# Redesigning a nanobody against a Eubacteriales sigma factor

The target was a sigma factor from Eubacteriales, possibly just one domain of it.

Target sequence: MGYSQSALVEGIKNKDVLAYEYMINKYTKTIYCLAYNILCQSLNREDIEECVSDVFLDAWVKINDFDQEKGNFRTWLLILTKCKALIYKRKKVLQMLLLSKD

Starting nanobody, numbered sequentially along the chain: QVQLVESGGGLVQPGGSLRLSCAASRSISRALRMGWYRQAPGKERESVASHFTGRLILYADSVKGRFTISRDNAKNTVYLQMNSLKPEDTAVYYCTTYEIEEFGWSWGQGTQVTVSS

Folding the sequences together gives this model.
């Protein structure tokens, strides 16, 4: 079953579990590939997968920040992915600095 | 591909309880989603309970307050505690998972739950 973009966005706004599952099914490969490209030299696969999970949670929580009039949902998800991956990368750098001071 | 094996189904009276178990053939700690679907005869499958990466749990409206999903990552098992069962809960219950490693869904063979006096 397919969702139009507007039906998917409305389902996420209404906290419909089927919309969340559809989003995961449709976008996980795309999001994983971008997160992997940003993080693969810094983090292991388990951490990259956690980043992907956080992106979907961010989309769920922050859906009211998405403006369908100004962009498409796929692009918005990729923006969330890049932001989250950079946070993960900075967190790893800080962890390594703290361990090296000991 | 992960293999999923459900157990715990059976016949129960209205108002009764059952606990379903789903054993996975490998670690489920990083599955994006583990959960349960059900399908009654002549009806479409519906999502019942979903446990997303241990942080978000969502239930169908028809089971909220009666069903509880949980995970035991050490045993690679997800559970569905079903309380206050009603005849409309009669269905085949399927364990389902989504894993990034496969970019796809896996389904168990299902376990029958029948709620009847």
């Amino acid at each position: 079953m397919g969702y139009s973009q507007s039906a998917l966005v409305e389902g996420i706004k209404n906290k419909d579990v089927l919309a969340y599952e559809y989003m995961i099914n449709k976008y996980t490969k795309t999001i994983y590939c971008l997160a992997y490209n940003i993080l693969c030299q810094s983090l292991n696969r388990e951490d990259i997968e956690e980043c992907v999970s956080d992106v979907f949670l961010d989309a769920w929580v922050k859906i009211n920040d998405f403006d369908q009039e100004k962009g498409n949902f796929r692009t918005w998800l990729l923006i969330l992915t890049k932001c989250k991956a950079l946070i993960y990368k900075r967190k790893k750098v800080l962890q390594m600095l703290l361990l090296s001071k000991d | 591909q992960v293999q999923l094996v459900e157990s715990g189904g059976g016949l129960v009276q209205p108002g009764g309880s059952l606990r379903l178990s789903c054993a996975a053939s490998r670690s489920i700690s990083r599955a994006l989603r583990m959960g349960w679907y059900r399908q009654a005869p002549g009806k479409e499958r519906e999502s019942v309970a979903s446990h997303f990466t241990g942080r978000l749990i969502l239930y169908a409206d028809s089971v909220k307050g009666r069903f509880t999903i949980s995970r035991d990552n050490a045993k690679n098992t997800v559970y569905l505690q079903m309380n206050s069962l009603k005849p409309e809960d009669t269905a085949v219950y399927y364990c389902t998972t989504y894993e990034i490693e496969e970019f796809g869904w896996s389904w168990g063979q299902g376990t029958q739950v029948t709620v009847s006096s």

Every structure and outcome described here came from a computational prediction, and none was measured.

## Round 1: S50L

S50L was predicted to lower affinity sharply and was dropped. In CDR2, the serine had donated a hydrogen bond to target E21, whereas leucine lay against target V17. Elsewhere the binder lost the R30 salt bridge to target E49, the F52 contact with target E21 and the T53 hydrogen bond to target S53. Losses so widely spread suggested that the larger side chain disturbed how the nanobody sat.

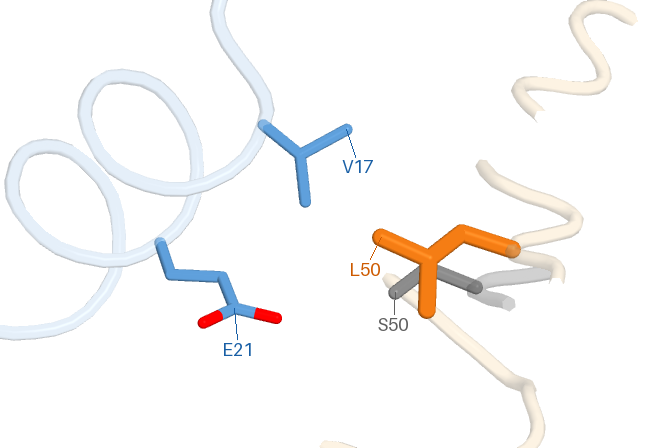
S50L near target V17 and E21, with the old side chain in gray, the new one in orange and target residues in blue. Dashes in these pictures mark polar contacts in a single prediction; only those that persist from model to model count as bonds in the text.

## Round 2: E101V

Relative to the working design, E101V left the modelled association essentially unchanged, so the glutamate stayed. This CDR3 residue had only grazed target R45, and valine did no more than brush target R45 and E49. A side chain at the rim could apparently give up its charge at little cost.

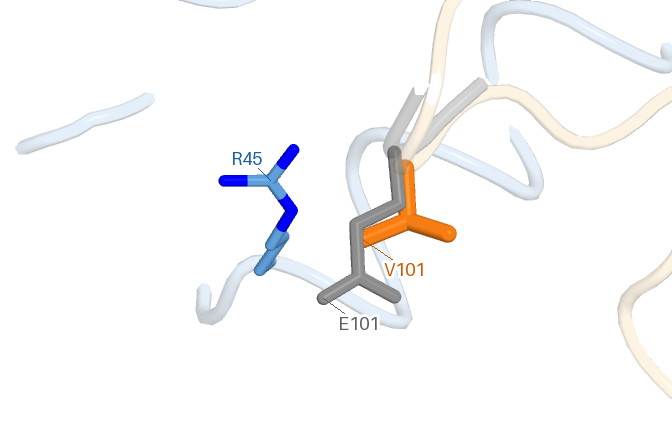
E101V beside target R45.

## Round 3: L58H

In silico, L58H lowered affinity, and it was discarded. The CDR2 leucine had rested against target V17 and W60, while histidine met target L18 in a shifted pose. Binder R30 traded its salt bridge with target E49 for one with E50, and binder R26 came close to the like charge of target R45. Binder L32 also left target T28, and Y37 lost its hydrogen bond to target E21. The polar ring was probably a poor substitute on a hydrophobic patch.

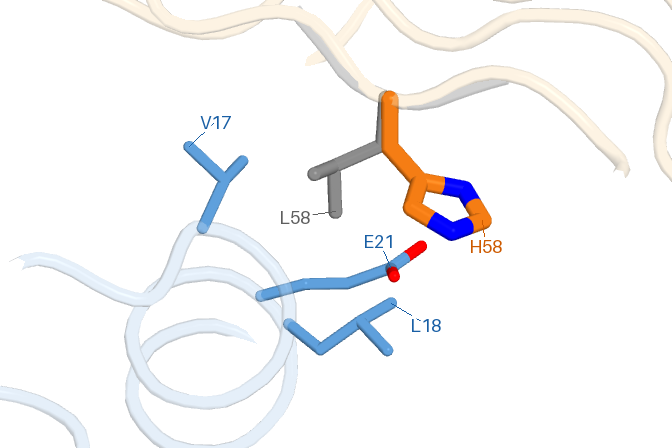
L58H with target V17, L18 and E21, the old binder laid onto the new pose.

## Round 4: Y98E

Applied to this binder, Y98E was predicted to be highly detrimental and went no further. The CDR3 tyrosine had covered target I24 and T28. With glutamate, the complex could not be modelled with confidence, leaving no new contacts to interpret. Replacing a broad ring with a carboxylate on this uncharged surface plausibly removed an anchor.

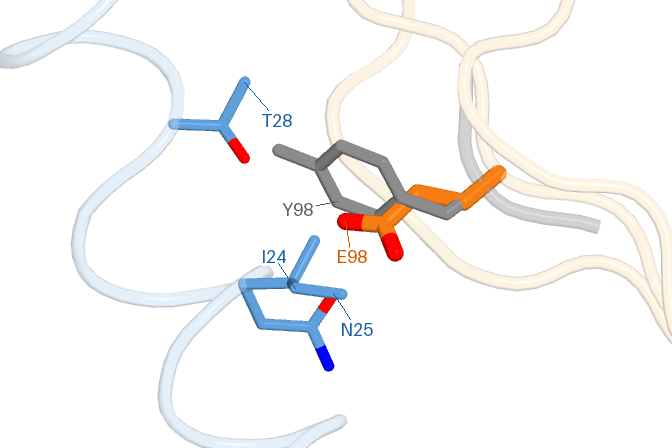
Y98E with target I24, N25 and T28.

## Round 5: F103Y

F103Y came out as affinity-lowering in the prediction and was set aside. Both CDR3 rings lay against target T28, K29 and Y32. The variant even added a contact from binder Y98 to target N25 and a salt bridge from binder E101 to target R45. The contacts therefore did not explain the decline, although an added hydroxyl can be costly to bury.

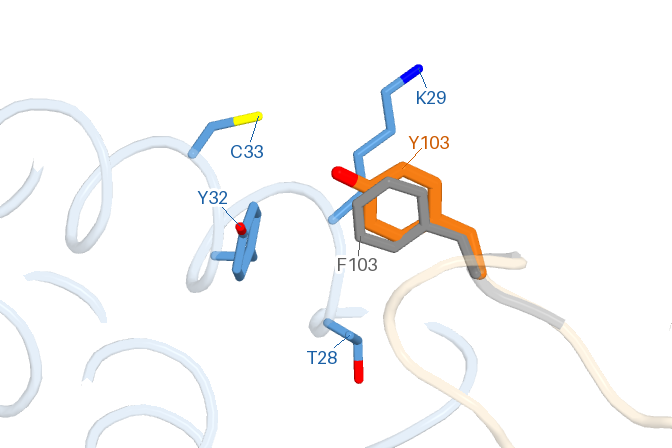
F103Y with target T28, K29, Y32 and C33.

## Round 6: F52Y

Compared with the working design, F52Y greatly weakened the predicted association and was rejected. The CDR2 phenylalanine had nestled among target V17, Y20, E21 and I24. Tyrosine kept Y20 and I24 and hydrogen-bonded to E21, but lost V17, while binder L32 came away from target T28. I would infer that the site had no room for a longer ring, and that the hydrogen bond could not compensate.

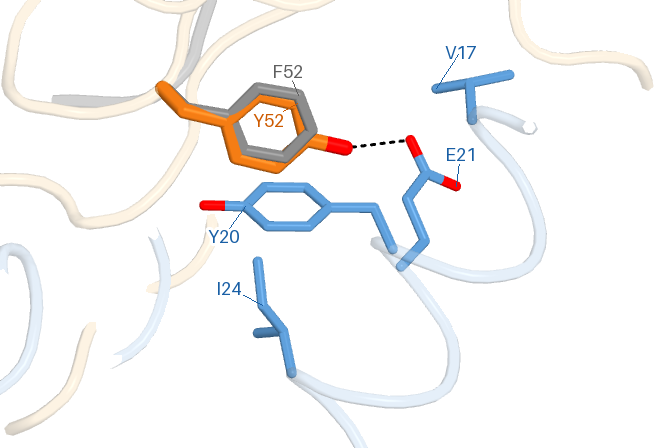
F52Y among target V17, Y20, E21 and I24.

## Round 7: S50I

The calculation gave S50I much lower affinity, so the serine remained. Like leucine, isoleucine exchanged the hydrogen bond to target E21 for contact with target V17, and binder F52 again parted from E21. A new salt bridge from binder R55 to target E50 did not rescue it. Moving the branch point evidently did little to make the bulk acceptable.

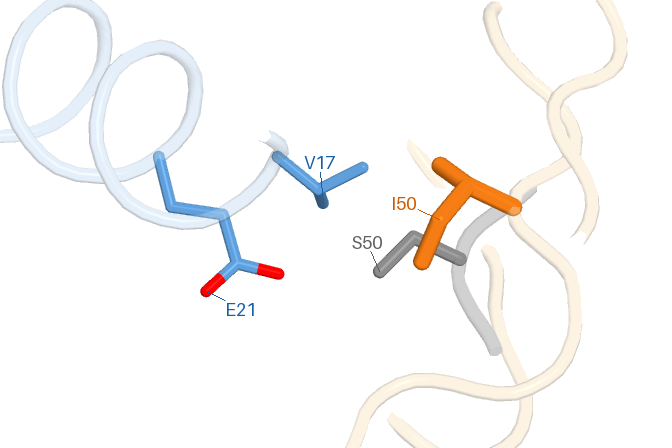
S50I near target V17 and E21.

## Round 8: F52L

In this binder, F52L was predicted to benefit binding, and it became the working design. Of the target residues around the old ring, V17, Y20, E21 and I24, leucine retained only Y20. Binder S47 and S50 lost their hydrogen bonds to target E21, and binder T53 lost its bond to target S53.

The gains came in CDR1. Binder L32 formed a backbone hydrogen bond to target Y20 and reached target I24, while binder R33 settled against Y20. The smaller side chain probably made room for this closer fit, which would also agree with the poor showing of tyrosine.

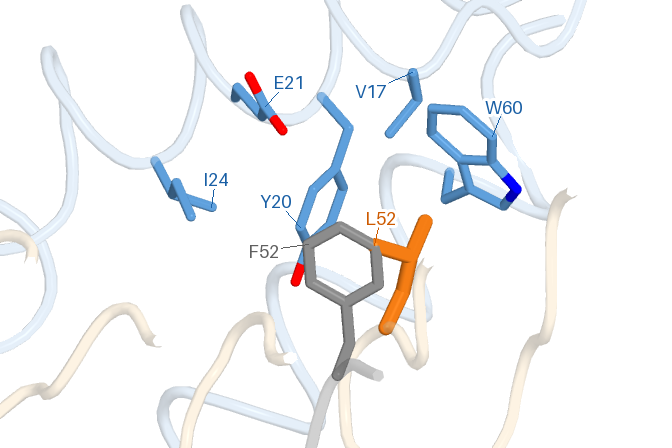
F52L with target V17, Y20, E21, I24 and W60.

## Round 9: L56I

L56I was predicted to enhance affinity and was carried forward alongside F52L. Both CDR2 side chains sat against target L57 and W60, but with isoleucine present, binder L52 also reached W60. Branching nearer the backbone may have shaped the loop so that neighbouring hydrophobic residues gathered around the tryptophan.

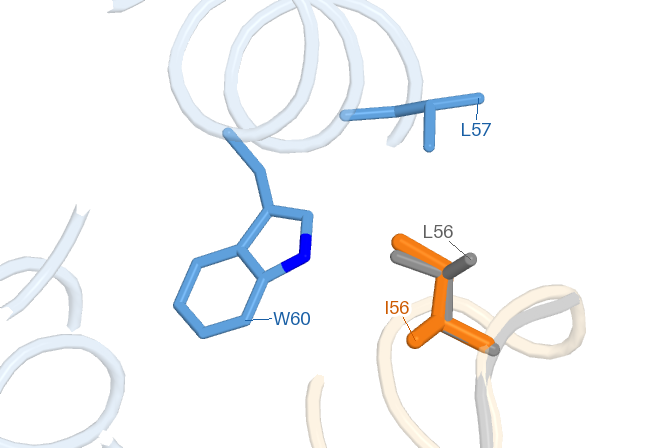
L56I against target L57 and W60.

## Round 10: T53A

Against the updated working design, T53A made no real difference to the computed association and was not adopted. The CDR2 threonine had leaned on target Y20, whereas alanine only skimmed target Y20 and S53. Neither the threonine's hydroxyl nor its extra bulk seemed to contribute much.

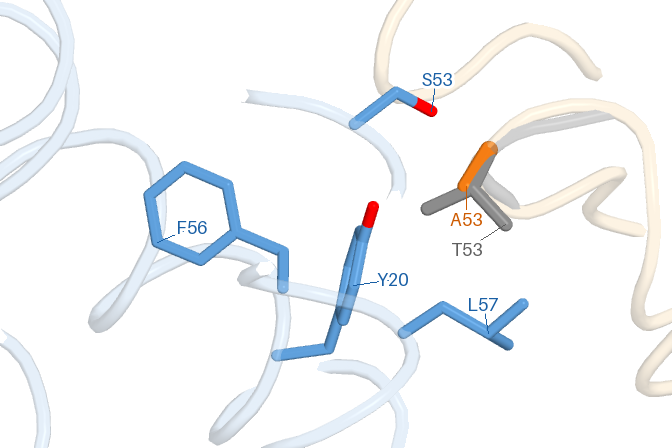
T53A with target Y20, S53, F56 and L57.

## Round 11: I56V

In silico, I56V left affinity about where it was, and isoleucine was retained. The shorter valine made only glancing contact with target L57 and W60, and binder T53 moved from target Y20 to S53. Because valine shares isoleucine's beta branch, the result hinted that shape near the backbone mattered more here than reach.

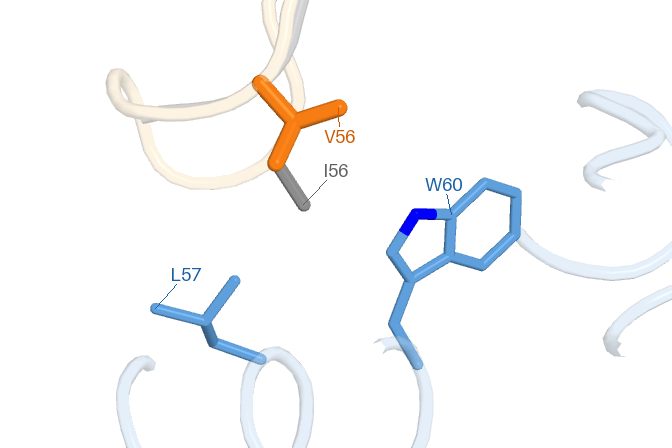
I56V beside target L57 and W60.

## Round 12: Y98L

For this binder, Y98L was predicted to be severely detrimental and was discarded. As with glutamate, removing the tyrosine from target I24 and T28 left no reliable model of the complex. Hydrophobic character alone was thus insufficient. The position probably needed the ring's breadth, though these swaps did not separate that from a role for the hydroxyl.

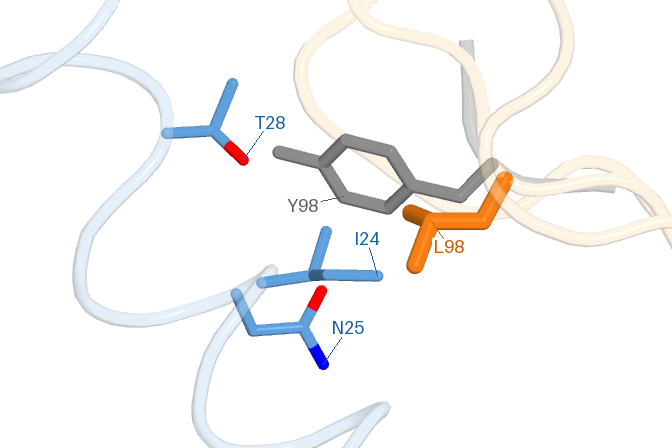
Y98L with target I24, N25 and T28.

## Round 13: L32I

The prediction marked L32I as affinity-lowering, so leucine stayed in CDR1. Isoleucine preserved the backbone hydrogen bond to target Y20 and the contacts with target I24, S53 and F56, but no longer reached T28. Binder R33 left target Y20, and binder R30 moved from target E46 and E49 to E50, losing its salt bridge. Binder E101 gained one with target R45. This pocket between helices seemed to distinguish the isomers by shape.

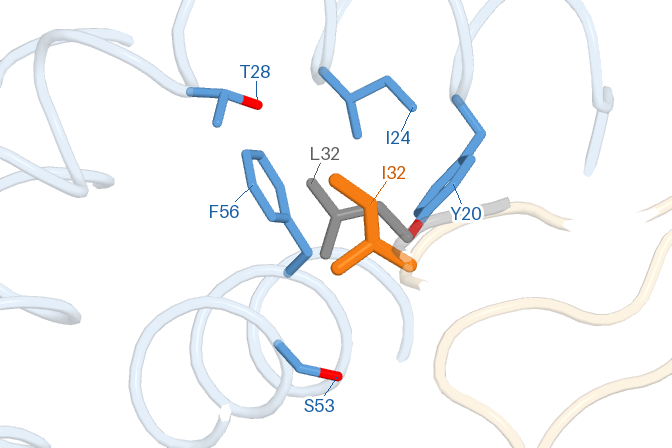
L32I among target Y20, I24, T28, S53 and F56.

## Round 14: S50F

Relative to the working design, S50F weakened the modelled association drastically and was dropped. By now the serine only brushed target V17, and phenylalanine pressed against it. Binder L32 lost target T28, while binder R30 left target E46 and E49 for E50, S53 and D54. The serine's hydrogen bond to target E21 had already gone with F52L, so crowding was the likeliest explanation common to leucine, isoleucine and phenylalanine.

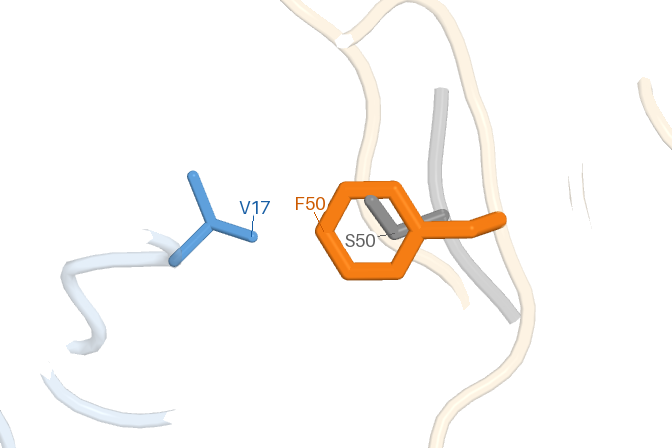
S50F next to target V17.

## Round 15: R55K

By calculation, R55K had no appreciable effect on affinity, and the arginine was kept. In CDR2 it had formed a salt bridge with target D54 and lain along target L57, both of which lysine merely grazed. The bridge was apparently worth little, as is common where charges compete with water.

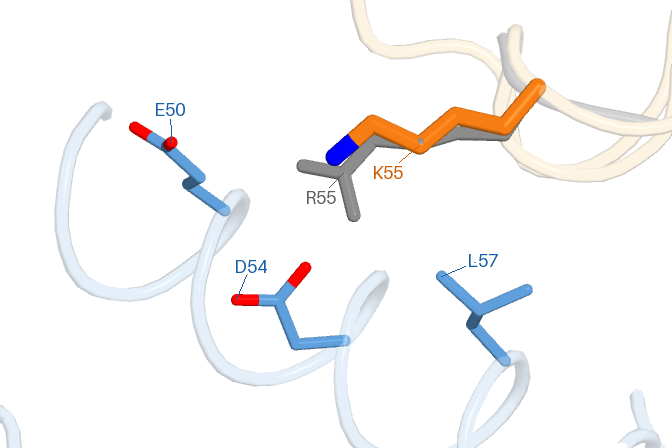
R55K with target E50, D54 and L57.

## Round 16: I100G

Applied to the working design, I100G was predicted to do major harm and was rejected. The CDR3 isoleucine had filled the space between target T28, Y32, E49 and V52, while glycine scarcely reached T28. Binder L32 and Y98 also lost T28. Binder E101 moved from the like charge of target E49 to K29, and binder E102 paired with target R45. Those gains presumably could not offset an emptied pocket and a more flexible loop.

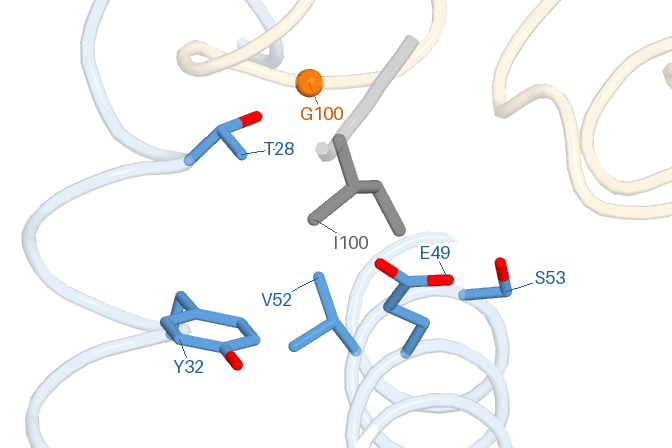
I100G with target T28, Y32, E49, V52 and S53.

## Round 17: F103V

F103V was predicted to reduce affinity and was not kept. Where phenylalanine had spanned target T28, K29 and Y32, valine just touched K29. Binder Y98 gained a hydrogen bond to the backbone of target I24 and a contact with target N25. Even so, valine seemed too short to cover this stretch of helix.

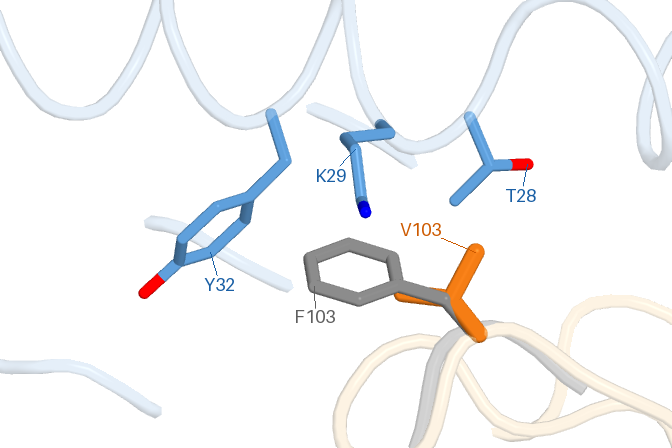
F103V with target T28, K29 and Y32.

## Round 18: R33Y

Compared with the working design, R33Y strengthened the predicted association, and it joined F52L and L56I. The CDR1 arginine had lain against target Y20 and formed a salt bridge with target E21. Tyrosine gave up the bridge and fitted against both residues. A rigid ring may have covered this surface well without the cost of desolvating and ordering an arginine.

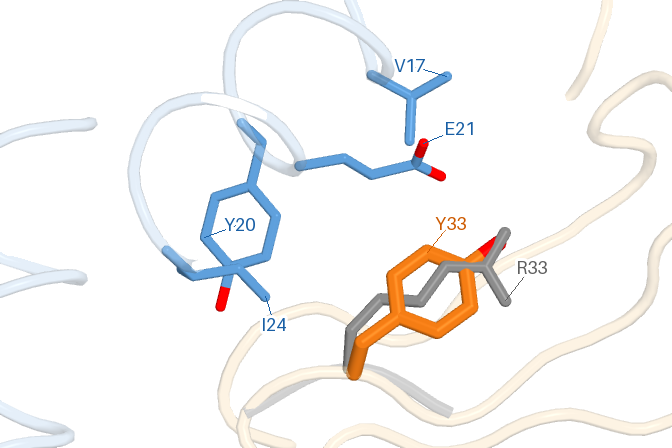
R33Y with target V17, Y20, E21 and I24.

## Round 19: F103L

In silico, F103L held affinity roughly level, and phenylalanine stayed. Leucine maintained contact with target T28 and K29 but lost Y32. Taken with valine and tyrosine, this suggested that the position needed a nonpolar side chain long enough to reach T28 and K29, and that an aromatic ring was optional.

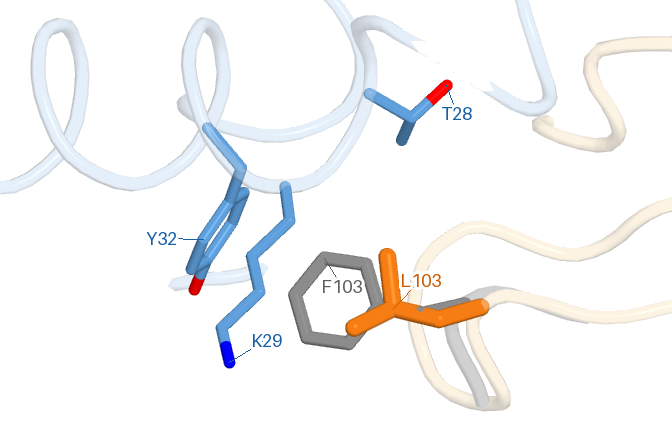
F103L with target T28, K29 and Y32.

## The resulting design

The best design was R33Y/F52L/L56I. It was predicted to bind far better than the starting nanobody, and its interface was modelled with confidence.

Final sequence: QVQLVESGGGLVQPGGSLRLSCAASRSISRALYMGWYRQAPGKERESVASHLTGRIILYADSVKGRFTISRDNAKNTVYLQMNSLKPEDTAVYYCTTYEIEEFGWSWGQGTQVTVSS

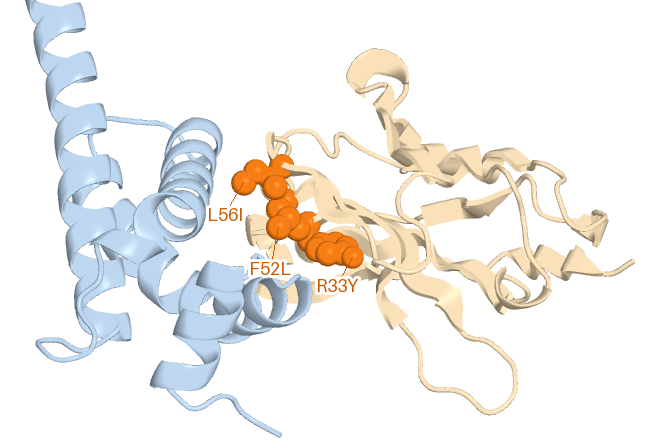
The whole final complex, with the target in pale blue, the binder in pale orange and side chains that differ from the start as orange spheres.

## What this target wants from a binder

The predictions favored well-shaped, largely hydrophobic contact across the target's helices. At the centre, they favored binder Y98 over target I24 and T28, I100 between target T28, Y32, E49 and V52, and L32 against target I24, T28, S53 and F56. Binder position 103 suited phenylalanine or leucine along target T28 and K29.

Around target V17, Y20, L57 and W60, they favored leucine at binder positions 52 and 58, a beta-branched residue at 56 and the small serine at 50. Tyrosine was preferred to arginine at binder position 33, against target Y20 and E21. Binder Y37 and W105 hydrogen-bonded to target E21 and N25, respectively, and binder R30 paired with target E49, but none was swapped, so their importance remained untested.

The changes to avoid, by these predictions, were bulk at binder position 50, tyrosine at 52, histidine at 58, isoleucine at 32, valine or tyrosine at 103, and loss of Y98 or I100. Binder positions 53, 55 and 101 tolerated the swaps tried. Overall, close fit appeared to matter more for predicted affinity than extra salt bridges or hydrogen bonds.